The target is large ribosomal subunit protein bL27, or possibly one domain of it: MAHKKGQGASRNGRDSESKRLGLKVGAGQRVSTGSILVRQRGTKWHPAVNVGRGKDDTLFALVDGIVVMKKTDRTYVSVIPQA

The starting design is an antibody Fv, with heavy-chain and light-chain variable domains: VH: DVQLQESGPSLVKPSQTLSLTCSVTGDSITGKVWSWIRKFPGNRLEYMGYVFSSGSEYYNPSLKSRISITRDTSKNQYYLDLNSVTTEDTATYYCANNGPGYWGQGTLVTVSA VL: DIVLTQSPATLSVTPGNSVSLSCRASQSVYSYLHWYQQKSHESPRLLIKYATSRMSGIPSRFSGSGSGTDFTLSINSVETEDFGMYFCQQLYKLPFTFGGGTKLEIK

Predicted starting complex, target first:
Amino acid sequence: MAHKKGQGASRNGRDSESKRLGLKVGAGQRVSTGSILVRQRGTKWHPAVNVGRGKDDTLFALVDGIVVMKKTDRTYVSVIPQA
Amino acid sequence: DVQLQESGPSLVKPSQTLSLTCSVTGDSITGKVWSWIRKFPGNRLEYMGYVFSSGSEYYNPSLKSRISITRDTSKNQYYLDLNSVTTEDTATYYCANNGPGYWGQGTLVTVSA
Amino acid sequence: DIVLTQSPATLSVTPGNSVSLSCRASQSVYSYLHWYQQKSHESPRLLIKYATSRMSGIPSRFSGSGSGTDFTLSINSVETEDFGMYFCQQLYKLPFTFGGGTKLEIK
Repeated sequence: MAHKKGQGASRNGRDSESKRLGLKVGAGQRVSTGSILVRQRGTKWHPAVNVGRGKDDTLFALVDGIVVMKKTDRTYVSVIPQA
Repeated sequence: DVQLQESGPSLVKPSQTLSLTCSVTGDSITGKVWSWIRKFPGNRLEYMGYVFSSGSEYYNPSLKSRISITRDTSKNQYYLDLNSVTTEDTATYYCANNGPGYWGQGTLVTVSA
Repeated sequence: DIVLTQSPATLSVTPGNSVSLSCRASQSVYSYLHWYQQKSHESPRLLIKYATSRMSGIPSRFSGSGSGTDFTLSINSVETEDFGMYFCQQLYKLPFTFGGGTKLEIK
């Protein structure tokens, strides 16, 4: 985690966490078991094949594989064998 | 090198809770998926569930609400609790990493009156 | 749950001969299949990950093949240290189930 840049305590804390949120991998990227795929607040991205979801809504790989994203009514993240 | 070591009682009475600890050395449990697996008499293996370092868990539906898997990152340990055991829960219990496939040596737990 | 059926249950072989062990899944698991060896009083040892990838330190006489529902572990020129139990495990869909095992024994 990068050190905070400003002097505002509460804003700096939330800003640091917000800067670490988001998609951590791209579609087609190879990942290993335990790799963080998405850090999020809530379920902007949803887990599908071989993706686990943490209590803080972090998505992580359950196996090695290739990241696949599918957008239907929601955006789903999967880890599957070579496409 | 990563090593996993199960610890806990070898004998548990029916209706009690079976509680085991997996101690991990040589690596942090953070960022990895940690599992419990058991082997019954007769060589049948059953995947019991996992915990991810953030506390997320999965439990095999065959164990329903009897199972709990938790972790303590400050001690680099994770735990199995299996409630309301019967003699059918007699097995060798293994802790394991989902990848790259490290397994503990296993601990035999006998459920007997 | 995905059922893995291993055959044969027991395979008797003279050292030096080659064998093939079968694992069949009740539905496609793609390449998400591991092979383990377990000798008496030891924990399982991962031999082959993801159907075909031999783990570091595993002798080249071990090889894995197959995808989808039909998988084979081949051992060329079986050595005496190879006798024991062999299990397959699928990692496609939770729970990550195991096969019933094949016992590889001398003779």

Residues are numbered sequentially along each chain, rather than by an antibody scheme. The site combines target strand residues, including Val49, Thr58, Phe60 and Ile80, with loop residues, including Thr33 to Ile36, Lys55, Leu62 to Asp64 and Pro81. The heavy chain gathers around target Phe60 and the light chain around target Val63, and both reach target Leu62. All structures and binding effects described here are computed, not measured. Each variant is built on and compared with the working design, the best so far.

Heavy-chain F52H replaces a CDR-H2 phenylalanine that packs against target Gly34, Ile36 and Phe60. The substitution is predicted to be neutral and is not kept. Histidine retains the packing on Gly34 and Phe60, loses Ile36 and donates or accepts a hydrogen bond at the Gly34 backbone. The polar gain may roughly offset the hydrophobic loss.

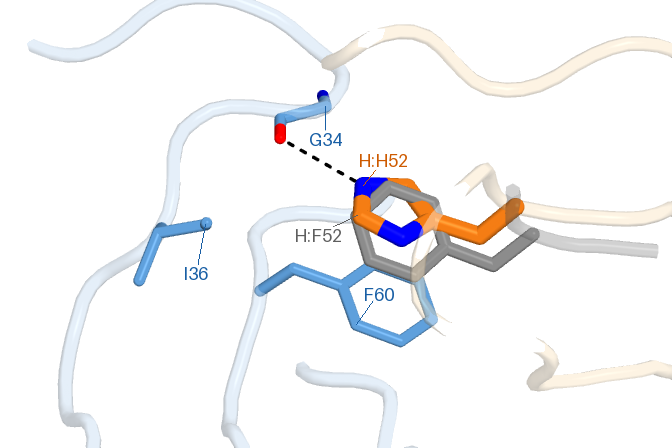
Heavy-chain F52H beside target Gly34, Ile36 and Phe60, with the old side chain gray, the new one orange and target residues blue. Dashes in these pictures mark polar contacts in a single prediction; the text counts only contacts that most of the models share.

Heavy-chain F52E and light-chain Y30F change the same phenylalanine along with a CDR-L1 tyrosine that has no steady target contact. Predicted binding is weaker, and no reliable pose emerges. A carboxylate would plausibly be costly against this nonpolar patch, though the two effects cannot be separated.

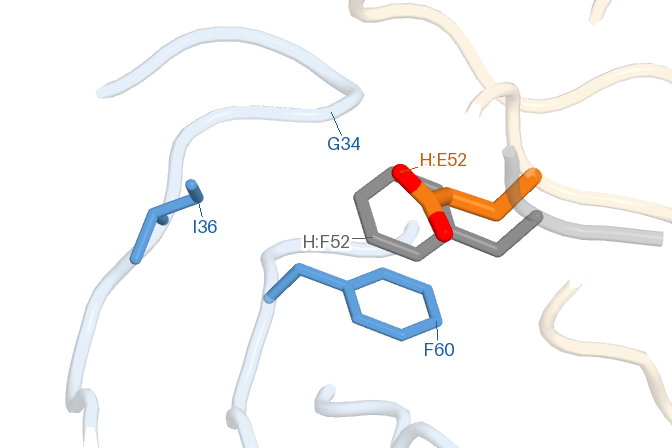
Heavy-chain F52E with target Gly34, Ile36 and Phe60.

Light-chain Y32V shortens a CDR-L1 tyrosine that lies against target Val63, Ile80 and Pro81 and hydrogen-bonds to the Ile80 backbone. Predicted affinity decreases, and the model cannot place the antibody with confidence. Valine is probably too short to cover the surface that the ring spans.

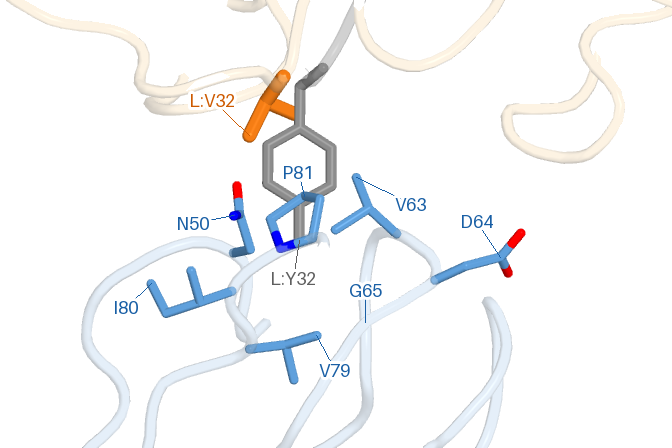
Light-chain Y32V among target residues including Val63, Ile80 and Pro81.

In CDR-L3, light-chain F96T replaces a phenylalanine resting on target Leu62. This variant is less likely to bind, by the model, and its pose is uncertain. A small, polar threonine presumably cannot give the leucine the same hydrophobic cover.

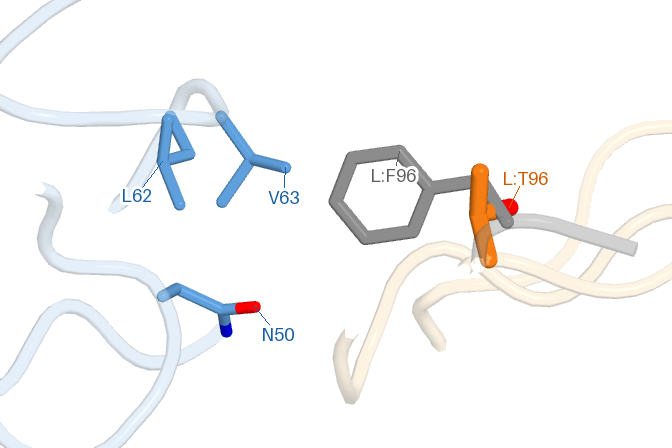
Light-chain F96T near target Asn50, Leu62 and Val63.

Heavy-chain F52L and light-chain Y92R remove the ring beside target Gly34, Ile36 and Phe60 and a CDR-L3 tyrosine that packs on target Val49. The pair is predicted to be deleterious, with no dependable pose. Leucine lacks a flat face and arginine brings charge to a hydrophobic contact, so either could be responsible.

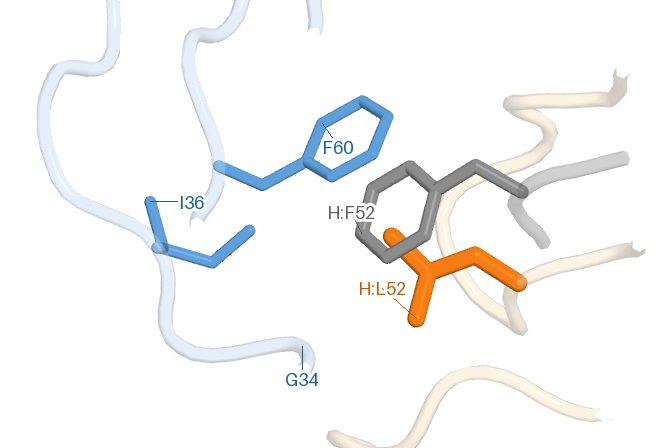
Heavy-chain F52L with target Gly34, Ile36 and Phe60.

Heavy-chain G55Y enlarges a CDR-H2 glycine that grazes target Lys55, while light-chain Y32R replaces the ring on target Val63, Ile80 and Pro81. Predicted binding is much weaker, and the complex is not confidently modelled. Tyrosine may distort the heavy-chain loop, and arginine may be a poor partner for the nonpolar patch.

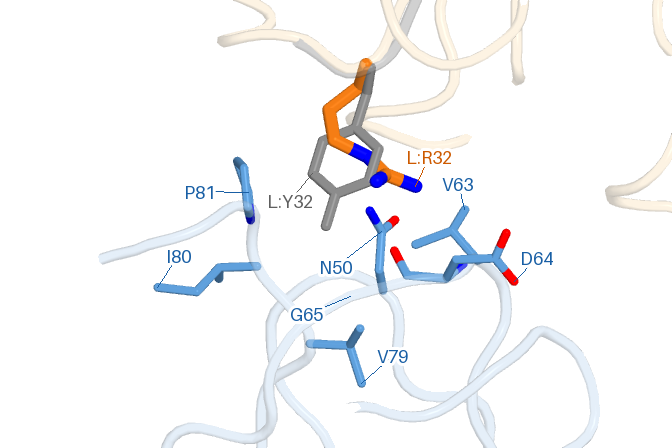
Light-chain Y32R, laid onto the earlier design's pose, near target Val63, Ile80 and Pro81.

The next variant combines heavy-chain V33H, at a CDR-H1 valine touching target Thr33, Phe60 and Leu62, with light-chain Y32L, at the tyrosine on target Val63, Ile80 and Pro81. Predicted affinity decreases sharply, leaving no trustworthy pose. Histidine may be too large or polar for the valine's place, and leucine may not stand in for an aromatic ring.

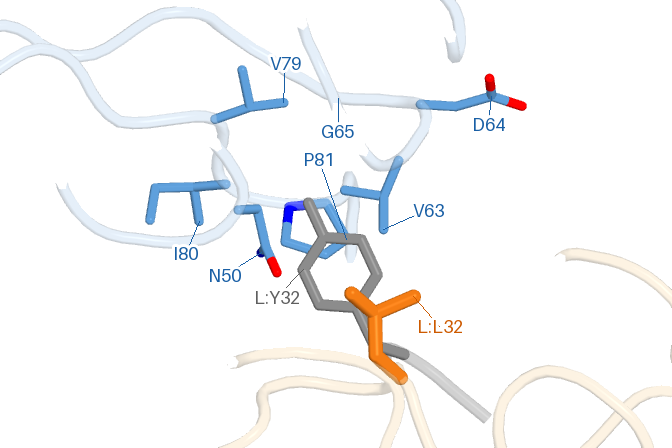
Light-chain Y32L among target residues including Val63, Ile80 and Pro81.

Heavy-chain S56N alters a serine that hydrogen-bonds to the target Lys55 backbone and packs on target Phe60. With it, light-chain Y50F takes the hydroxyl from a tyrosine that packs on target Val63 and Asp64 and bonds to the Asp64 backbone. Predicted binding is about the same, so the working design stands. Asparagine keeps the serine's contacts and adds packing and a backbone hydrogen bond at target Gly54. Phenylalanine loses the Asp64 bond but reaches target Pro81, while light-chain Tyr32 slips off Val63. These gains and losses may cancel.

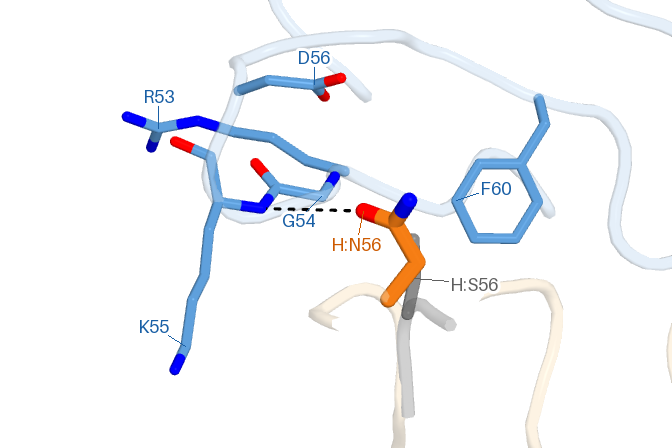
Heavy-chain S56N near target Gly54, Lys55 and Phe60, with the old binder laid onto the new pose.

Heavy-chain V33I and light-chain Y50E change the valine on target Thr33, Phe60 and Leu62 and the tyrosine on target Val63 and Asp64. By the model, this variant is far less likely to bind, and no clear pose is found. Glutamate removes a ring and puts negative charge near Asp64, a plausible cause, although isoleucine could also crowd its neighbors.

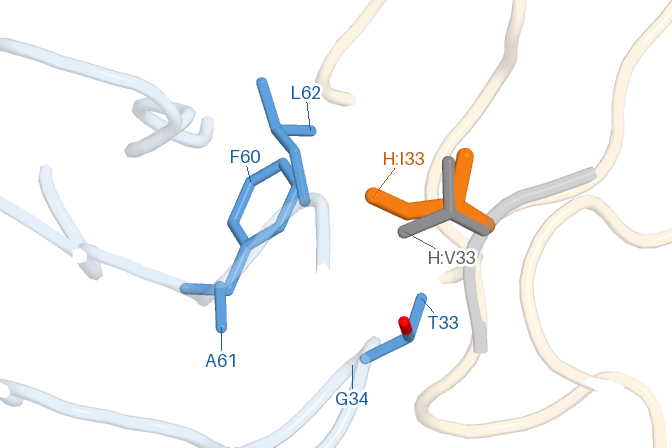
Heavy-chain V33I, laid onto the earlier design's pose, near target Thr33, Phe60 and Leu62.

Heavy-chain S56G removes the side chain of the serine that bonds to the target Lys55 backbone and touches target Phe60. Predicted binding is much stronger, and this becomes the working design. Glycine only brushes target Arg53, Gly54 and Lys55, so its own contacts do not explain the gain. It may let CDR-H2 adopt a backbone shape that fits the target better than serine or asparagine allows.

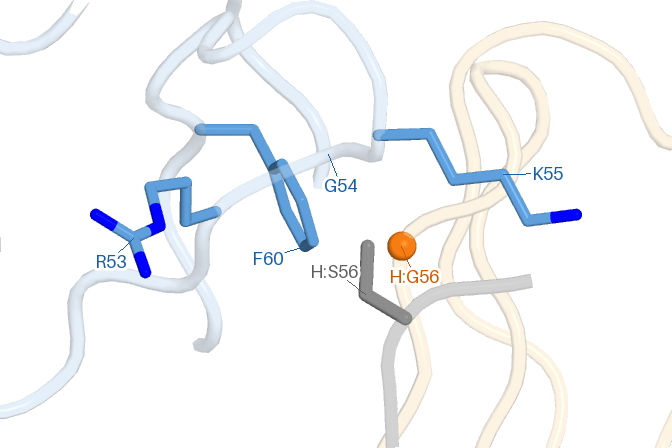
Heavy-chain S56G with target Arg53, Gly54, Lys55 and Phe60.

Light-chain Y30L/Y32F changes two CDR-L1 tyrosines. In the working design, Tyr30 now packs on target Pro81, while Tyr32 covers target Val63, Ile80 and Pro81 and bonds to the target Asp64 and Ile80 backbones. Predicted affinity increases, and both substitutions are carried forward. Leu30 and Phe32 preserve the packing, though the hydrogen bonds disappear. Light-chain Ser31 also gains contact with Pro81, and light-chain Tyr50 with Val63. The ring at position 32 thus seems to matter more than its hydroxyl, but the credit belongs to the pair.

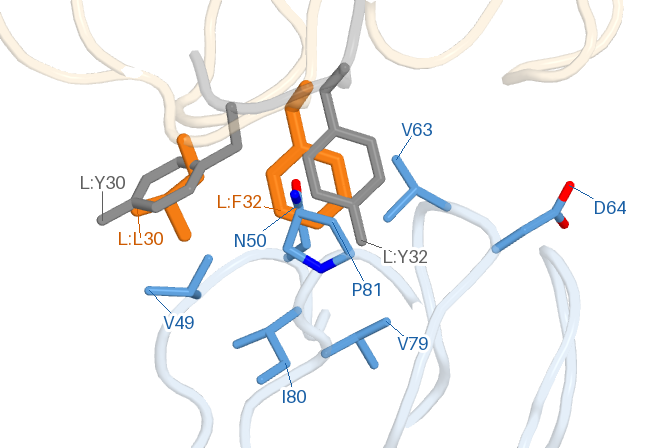
Light-chain Y30L/Y32F near target Val63, Asp64, Ile80 and Pro81.

Heavy-chain F52H/N98L revisits the phenylalanine on target Gly34, Ile36 and Phe60 and replaces a CDR-H3 asparagine bonded to the target Leu62 backbone. The combination is predicted to be beneficial and joins the working design. His52 again trades Ile36 for a hydrogen bond to the Gly34 backbone, Leu98 makes no steady target contact, and heavy-chain Ser54 gains packing on target Thr58. F52H alone was neutral in the starting design, so the gain could reflect an indirect effect of Leu98, the changed background, or both.

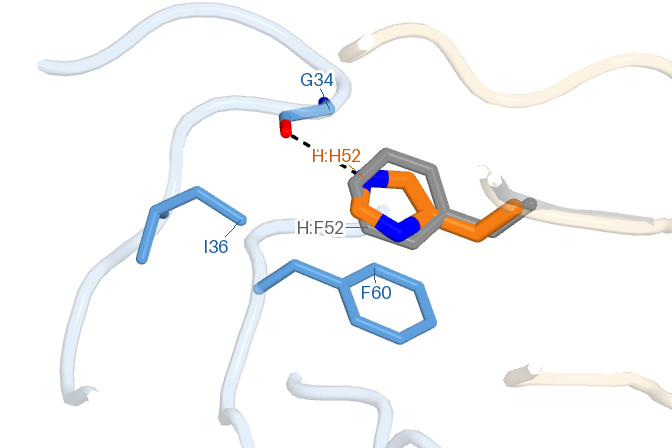
Heavy-chain F52H with target Gly34, Ile36 and Phe60.

Heavy-chain G55S and light-chain L94T alter residues at the fringe of the interface: the glycine skims target Gly54 and Lys55, and the leucine skims target Leu62. Predicted binding is far weaker. Ser55 packs on target Thr58 and Phe60, Thr94 has no steady contact, and heavy-chain Glu57 forms a salt bridge with Lys55. However, heavy-chain Ser54 loses its backbone hydrogen bond to Lys55 and its packing on Thr58, and light-chain Tyr50 loses a bond to target Asp64. A side chain at position 55 may displace the loop, though L94T could contribute.

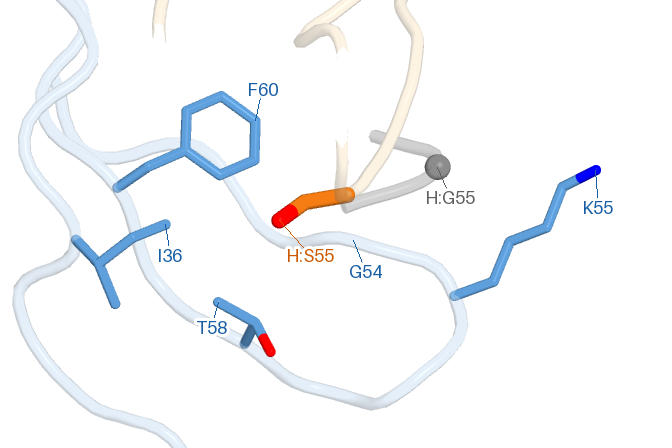
Heavy-chain G55S near target Gly54, Lys55, Thr58 and Phe60.

Heavy-chain G56Q and light-chain F96M replace the glycine lying lightly against target Arg53 to Lys55 and Phe60, and the phenylalanine on target Leu62. The variant is predicted to be strongly deleterious, and its pose is unresolved. Glutamine may undo the fit that glycine allows, while flexible methionine may cover Leu62 less well than a ring.

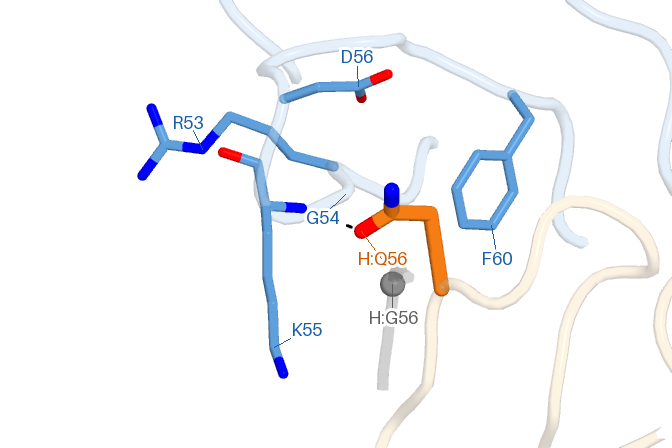
Heavy-chain G56Q near target Arg53, Gly54, Lys55 and Phe60.

Heavy-chain G55F, on its own, puts a ring on the glycine that skims target Gly54 and Lys55. Predicted affinity decreases steeply. Phenylalanine packs on target Ile36, Arg39, Asp56, Thr58 and Phe60 and makes a backbone hydrogen bond with Lys55, yet heavy-chain Ser54 again loses its hold on Lys55 and Thr58. Taken with the serine and tyrosine variants, this suggests that the loop needs glycine here, and that extra contacts do not make up for rearranging it.

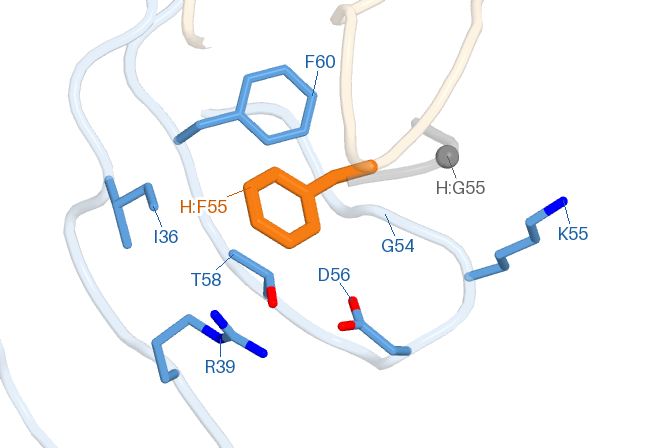
Heavy-chain G55F among target Ile36, Arg39, Lys55, Asp56, Thr58 and Phe60.

In CDR-H3, heavy-chain G99Y enlarges a glycine in slight contact with target Thr33 and Asp64. The model rates this variant much less likely to bind. Tyrosine packs on both residues, but heavy-chain Val33 loses contact with Thr33. The ring may act as a wedge, or the loop may depend on glycine's flexibility.

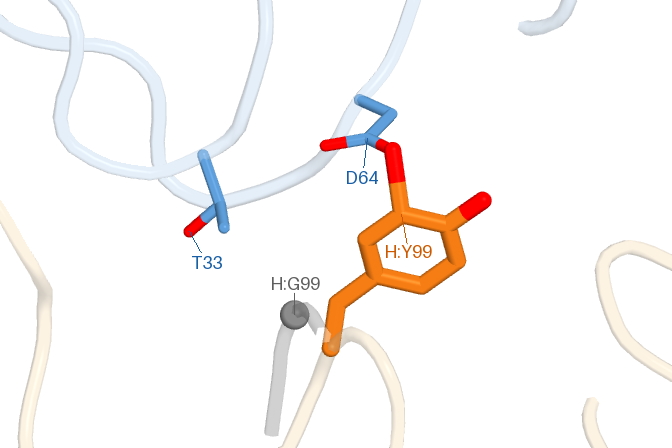
Heavy-chain G99Y with target Thr33 and Asp64.

Light-chain L91S/Y92T shrinks two CDR-L3 residues. Leu91 packs on target Val63 and bonds through its backbone to target Asn50, while Tyr92 packs on target Val49. Predicted binding is much weaker. Ser91 only grazes Asn50 and Val63, and Thr92 only Asn50. Light-chain Tyr50 also loses Val63, and light-chain Phe96 loses target Leu62. The small polar residues probably loosen the whole hydrophobic patch, which a regained salt bridge between heavy-chain Glu57 and target Lys55 does not offset.

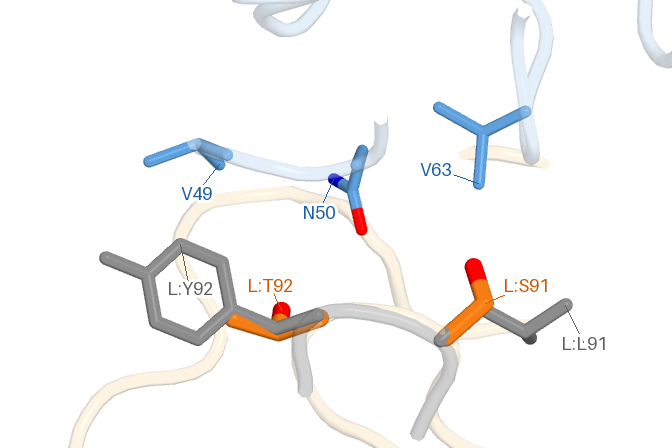
Light-chain L91S/Y92T with target Val49, Asn50 and Val63.

Heavy-chain S54G/G56H changes the serine that holds the target Lys55 backbone and packs on target Thr58, together with the glycine near target Arg53 to Lys55 and Phe60. Predicted affinity decreases markedly. Gly54 makes no steady contact, His56 packs on target Gly54 and Phe60, and light-chain Tyr50 loses a bond to target Asp64. Either losing the serine's anchor or adding bulk at position 56 could unseat CDR-H2.

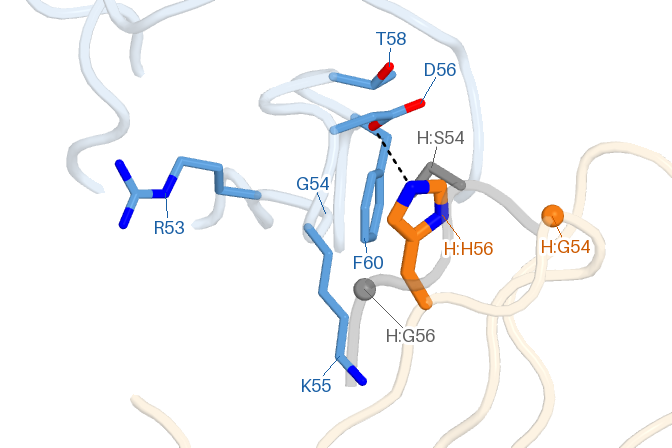
Heavy-chain S54G/G56H near target Gly54, Lys55, Thr58 and Phe60.

The best design overall carries heavy-chain F52H/S56G/N98L and light-chain Y30L/Y32F. Its predicted binding is much stronger than that of the starting design, and its interface is modelled with moderate confidence.

Its sequence is: VH: DVQLQESGPSLVKPSQTLSLTCSVTGDSITGKVWSWIRKFPGNRLEYMGYVHSSGGEYYNPSLKSRISITRDTSKNQYYLDLNSVTTEDTATYYCANLGPGYWGQGTLVTVSA VL: DIVLTQSPATLSVTPGNSVSLSCRASQSVLSFLHWYQQKSHESPRLLIKYATSRMSGIPSRFSGSGSGTDFTLSINSVETEDFGMYFCQQLYKLPFTFGGGTKLEIK

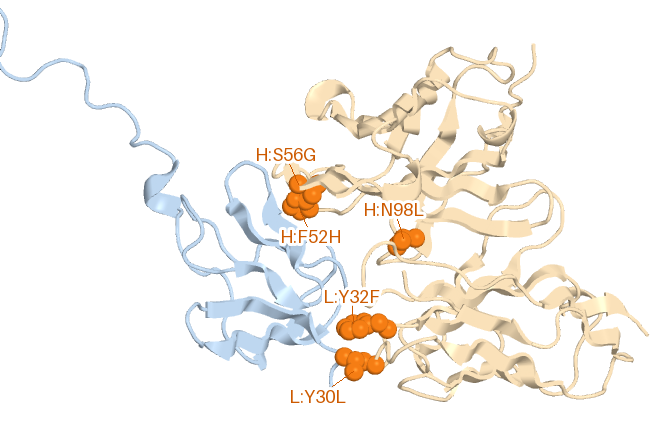
The whole final complex, with the target pale blue, the binder pale orange and side chains that differ from the start as orange spheres.

For this target, the predictions favor broad hydrophobic cover from the light chain. That means an aromatic ring at position 32 over target Val63, Ile80 and Pro81, with Leu30 alongside, and Phe96 on target Leu62. Light-chain Leu91 and Tyr92 cover target Val63 and Val49, and light-chain Tyr50 offers both a ring and hydrogen bonds to target Asp64.

On the heavy chain, they favor compact Val33 and aromatic Tyr50 against target Phe60, although Tyr50 is never varied, and a flat ring, histidine or phenylalanine, at position 52 beside target Gly34. CDR-H2 does best with Ser54 bonded to the target Lys55 backbone and glycine at positions 55 and 56. Leu98 is part of a favorable pair but has no evident contact role.

The predictions argue against adding side chains at heavy-chain positions 55, 56 and 99, and against small or charged replacements for the hydrophobic contact residues, though much of that evidence comes from paired substitutions. An extra hydrogen bond, salt bridge or patch of packing is no guarantee of better predicted binding when the loops lose their existing fit.